How can a small helical protein hold on to a surface made largely of strands and loops? The site on this target, a DinB family protein from a Gemmatimonadales bacterium, mixes aromatic rings, charged side chains and polar backbone. Covering rings is generally rewarding, but any polar group taken out of water needs a new partner.

Target sequence: MHPELDHHARLLRYDAWANAEAVSSLGRGTPSAQALRWMGHIVGSELLWISRLTEEPPRLAVWPELDVEAAAARVDELARAWPSYLSGVGAEDLGDGVAYRNSLGEFWTSTVGDILTHVVIHSAYHRGQIAAAVRSAGGEPAYTDFIHAARRDLIE

Starting binder, 82 residues: LEEQYRAVRDESRRILAEVAAIADPAERARAAKEAVEAQAGKLLVLFELAKINPTPEKKALARQIGKFLNEMQERFVGPDVF

Every structure and binding outcome here comes from computation rather than experiment. Each round makes replacements in the working design, the best binder so far.

## Round 1: N70D/F82A

N70D/F82A is predicted to weaken binding. It puts an acid on binder helix 3 and removes the terminal aromatic ring. Neither the start nor the variant can be placed reliably on the target, so contacts offer no explanation.

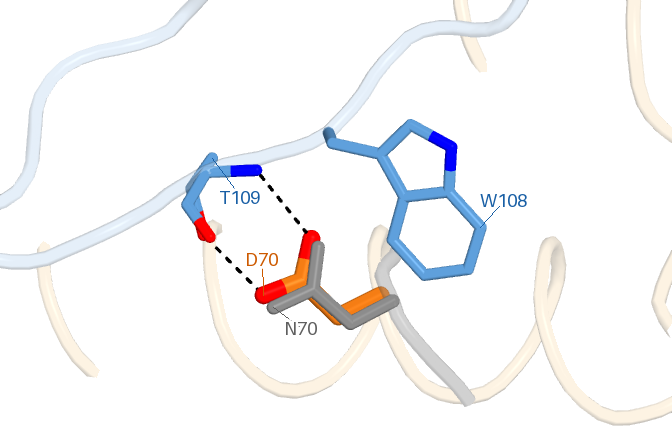
N70D near target W108 and T109, with the old side chain gray, the new one orange and target residues blue. Here and below, any dashes link polar atoms that lie close in one sampled model; the text goes by what most predictions agree on, which may be fewer bonds.

## Round 2: F47K

F47K is computed to be unfavorable. A ring on helix 2 becomes a flexible, charged chain. Losing hydrophobic surface may be the cost, but the binding geometry is uncertain both before and after.

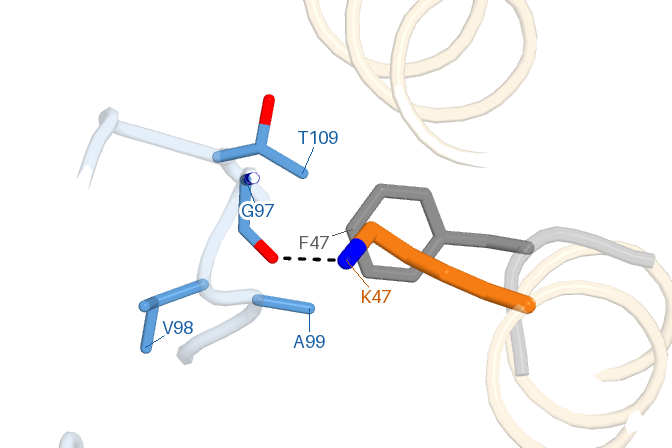
F47K near target G97, V98, A99 and T109.

## Round 3: A40L/R63D

For A40L/R63D, the prediction is weaker binding. Helix 2 gains bulk and a charge on helix 3 is reversed, with no dependable complex to interpret. The start remains the working design.

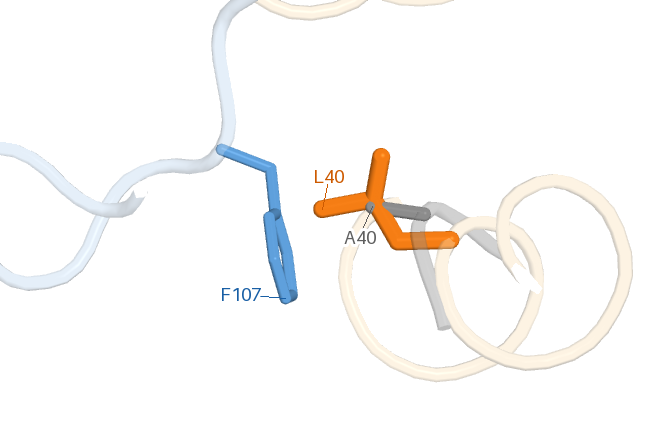
A40L near target F107.

## Round 4: L44V

L44V is predicted to strengthen binding and is carried forward. The binder now takes a defined position, with V44 on helix 2 resting against target F107. Valine is hydrophobic but shorter than leucine, which may let the helix settle closer to the ring.

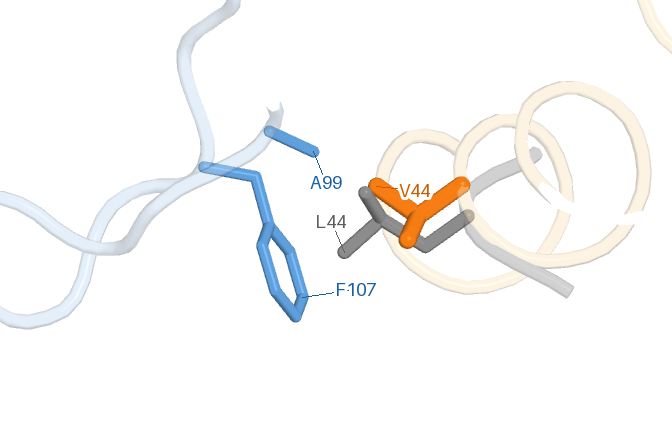
L44V near target A99 and F107.

## Round 5: L69Y/N70F

L69Y/N70F is computed to be strongly unfavorable. On helix 3 of the working design, L69 lies against target F107 and W108. Binder N70 touches target W108 and T109 and hydrogen-bonds to both the backbone and side chain of T109. The variant loses its defined position. Phenylalanine cannot make those bonds and two new rings may crowd the interface, though their effects cannot be separated.

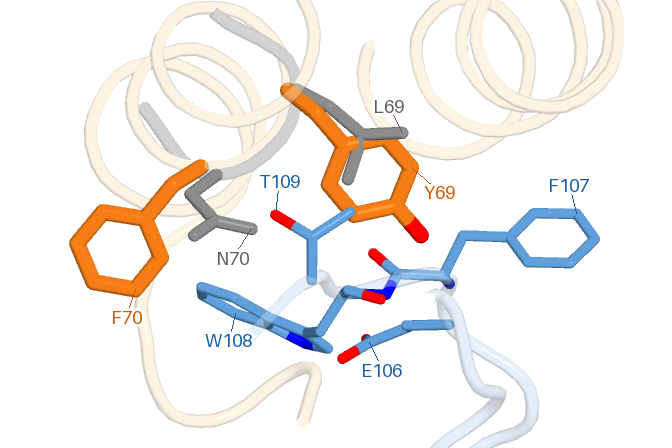
L69Y/N70F laid onto the earlier design's pose, near target E106, F107, W108 and T109.

## Round 6: E18G

E18G leaves predicted binding about the same and is not kept. Neither glutamate nor glycine at this helix 1 position makes a lasting contact with the target.

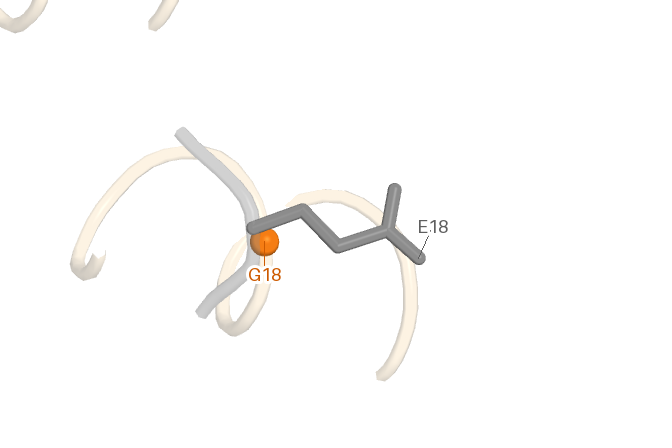
E18G, with no target residue close enough to draw.

## Round 7: E48H/L69F

E48H/L69F is predicted to weaken binding greatly. E48 on helix 2 sits near target E55, so removing its charge looks helpful in isolation. Yet the variant no longer docks reliably. Phenylalanine may fit poorly where binder L69 meets target F107 and W108, although the histidine could also be responsible.

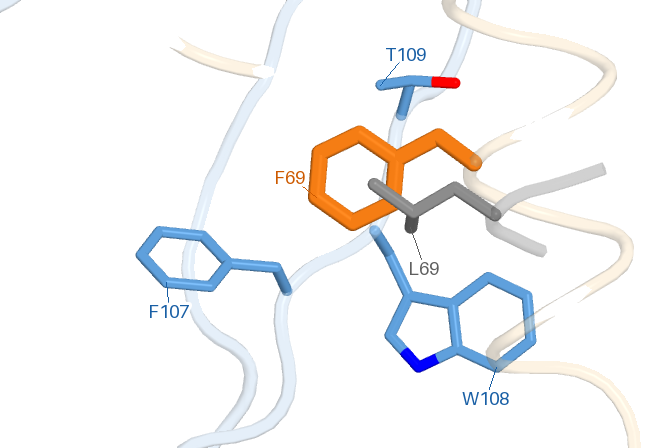
L69F near target F107, W108 and T109.

## Round 8: Q73I/V77T

The computed effect of Q73I/V77T is highly unfavorable. On helix 3, Q73 hydrogen-bonds to the backbone of target F107 and touches both F107 and W108, while binder V77 also meets W108. Isoleucine gives up the bonding amide, and threonine makes a nonpolar contact more polar. Either could explain why the placement becomes uncertain.

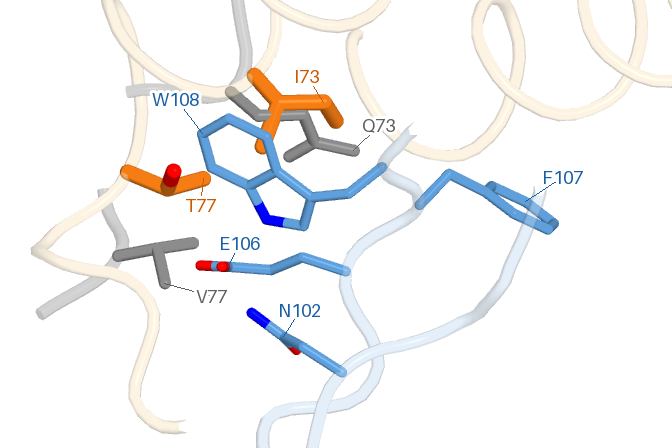
Q73I/V77T near target N102, E106, F107 and W108.

## Round 9: K51L/Q73G

Much weaker binding is predicted for K51L/Q73G. Both original side chains hydrogen-bond to target backbone: K51, from helix 2, to G97, and Q73 to F107. Neither replacement has a side chain that can do so, and no clear complex forms. Glycine may also destabilize helix 3.

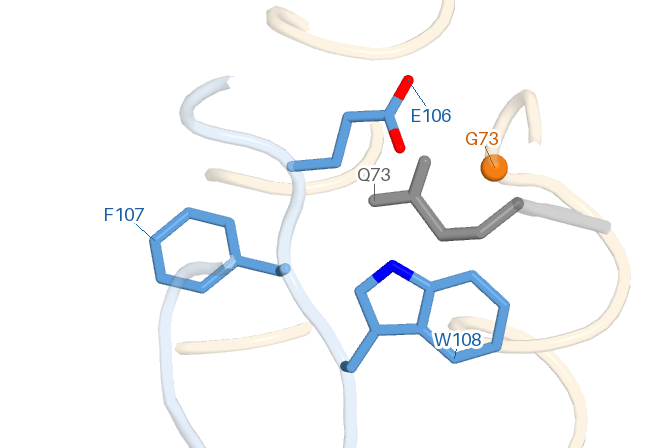
Q73G near target E106, F107 and W108.

## Round 10: G66D

G66D is computed to be very unfavorable. The backbone of G66, on helix 3, hydrogen-bonds to target T109. So close an approach probably leaves little room for a side chain, especially a charged one, and the variant has no reliable placement.

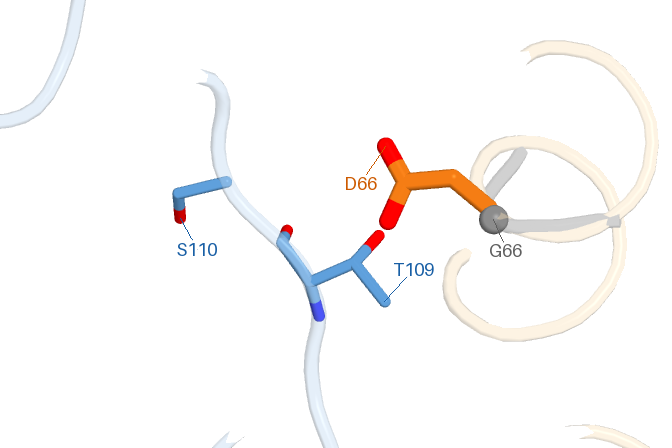
G66D laid onto the earlier design's pose, near target T109 and S110.

## Round 11: V44W/K59V

V44W/K59V is predicted to weaken binding. Binder V44 rests on target F107, whereas K59 on helix 3 only grazes target E92 and D96. The variant's position is uncertain. A tryptophan too large for the space would agree with round 4, but the lost lysine may contribute.

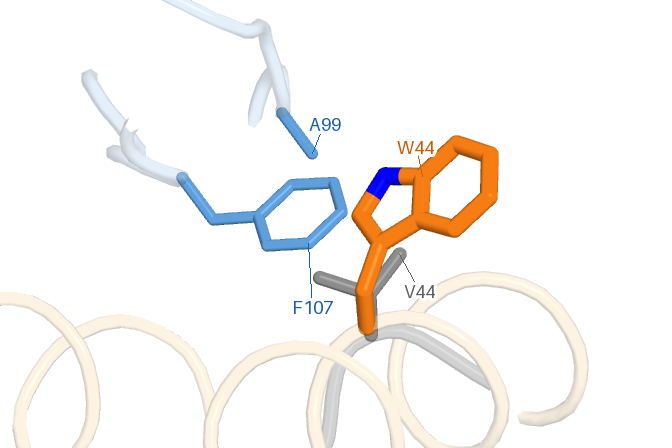
V44W near target A99 and F107.

## Round 12: E18G/E71D

E18G/E71D is computed to be strongly favorable, and both replacements enter the working design. Neither position 18 nor position 71, on helix 3, has a persistent target contact before or after, so contacts do not explain the gain. Since E18G alone changes little, the likely source is E71D or the combination.

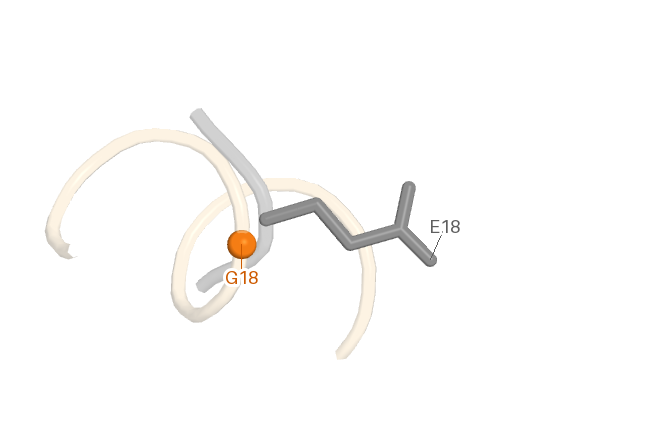
E18G, with no target residue near enough to show.

## Round 13: A40Y

A40Y is predicted to weaken binding sharply. A40 on helix 2 touches target F107, and tyrosine reaches target R101 as well. The surrounding interface rearranges: binder V36 and M72 now meet F107 while V44 leaves it, binder L69 loses target W108 and gains T109, and binder D80 loses its hydrogen bond to target Y100. The large ring seems to win new contacts by displacing better ones.

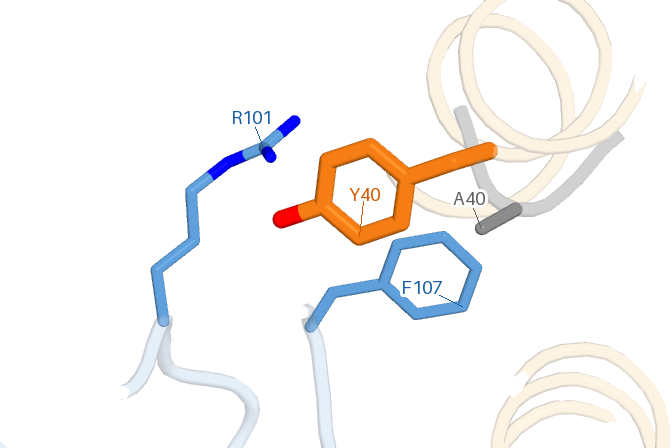
A40Y near target R101 and F107.

## Round 14: A23E

A23E is computed to be roughly neutral, and the working design stands. This binder loop position has no sustained target contact with either side chain, so the new charge probably stays in water.

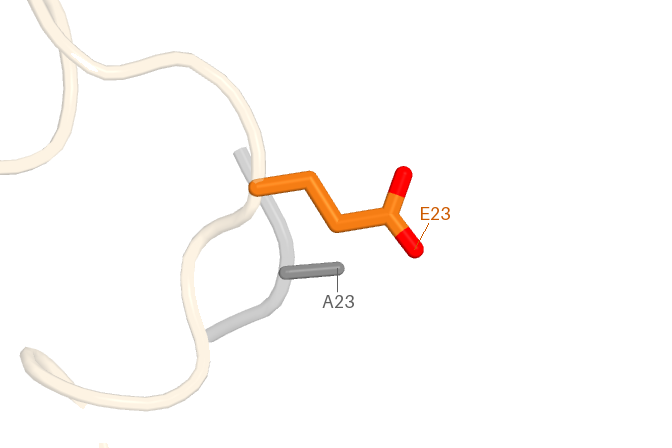
A23E, with no target residue within drawing range.

## Round 15: G41R

Stronger binding is predicted for G41R, which is kept. G41 on helix 2 only brushes target F107. The arginine lies near target R101, a like charge that should repel it and does not explain the gain. Elsewhere, binder Q73 gains packing against F107, so the benefit may come from a small shift in fit.

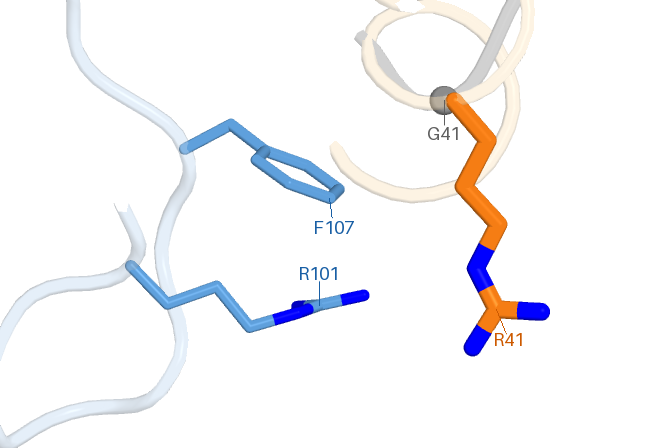
G41R near target R101 and F107.

## Round 16: A38V

A38V is computed to be unfavorable and is dropped. Neither residue makes a consistent target contact. Valine's branched side chain suits helices less well than alanine's methyl group, so the cost may lie within helix 2 itself.

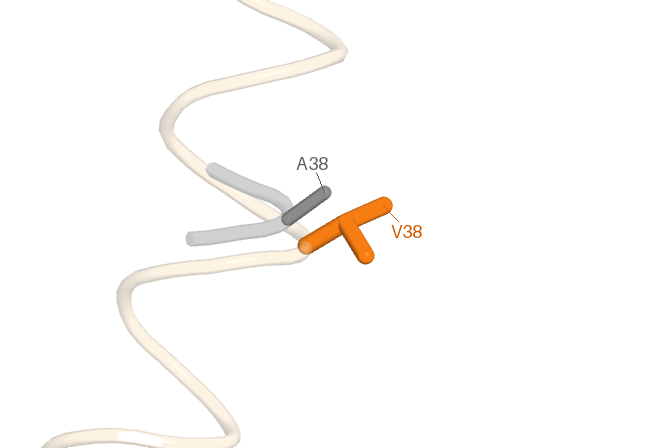
A38V, with no target residue close enough to appear.

## The final design

The best design is that of round 15, carrying E18G/G41R/L44V/E71D. It has a confidently modelled interface and is predicted to bind far better than the start.

Final sequence: LEEQYRAVRDESRRILAGVAAIADPAERARAAKEAVEAQARKLVVLFELAKINPTPEKKALARQIGKFLNDMQERFVGPDVF

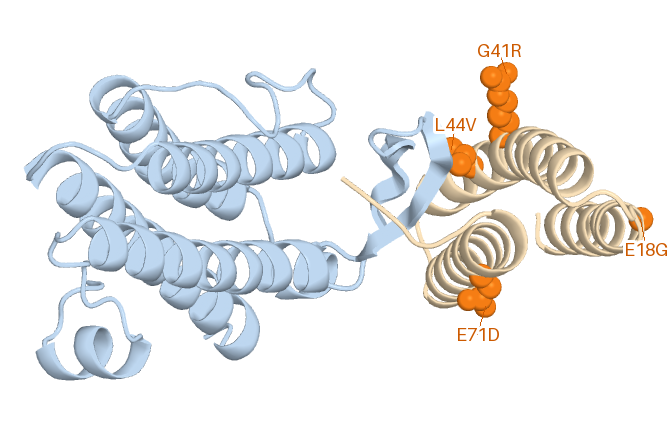
The whole final complex, with the target pale blue, the binder pale orange and side chains that differ from the start as orange spheres.

## What this target wants

The predictions favor a binder whose helices 2 and 3 cover target F107 and W108 with modestly sized nonpolar side chains: A40, V44 and L69. Beside these, binder F47 supplies a ring against target G97, V98, A99 and T109.

They also favor polar side chains that reach target backbone, with binder K51 bonding to G97, N70 to T109 and Q73 to F107. Glycine at binder position 66 appears to permit the close approach to T109.

Further modelled contacts, not tested singly, include salt bridges from binder E37 and K59 to target R101 and D96, respectively. In the binder's tail, D80 hydrogen-bonds to target Y100 and N102, V81 touches target N102 and L104, and F82 rests on target H41 and V62 while its backbone bonds to S103. Binder R41 and the G18/D71 pair are favored for less clear reasons.

The predictions argue against a bulky ring at binder position 40, lysine at 47, aspartate at 66 and valine at 38. With less certainty, since these replacements come in pairs, they also discourage aromatics at 44, 69 and 70 and the loss of hydrogen-bonding side chains at 51, 70 and 73.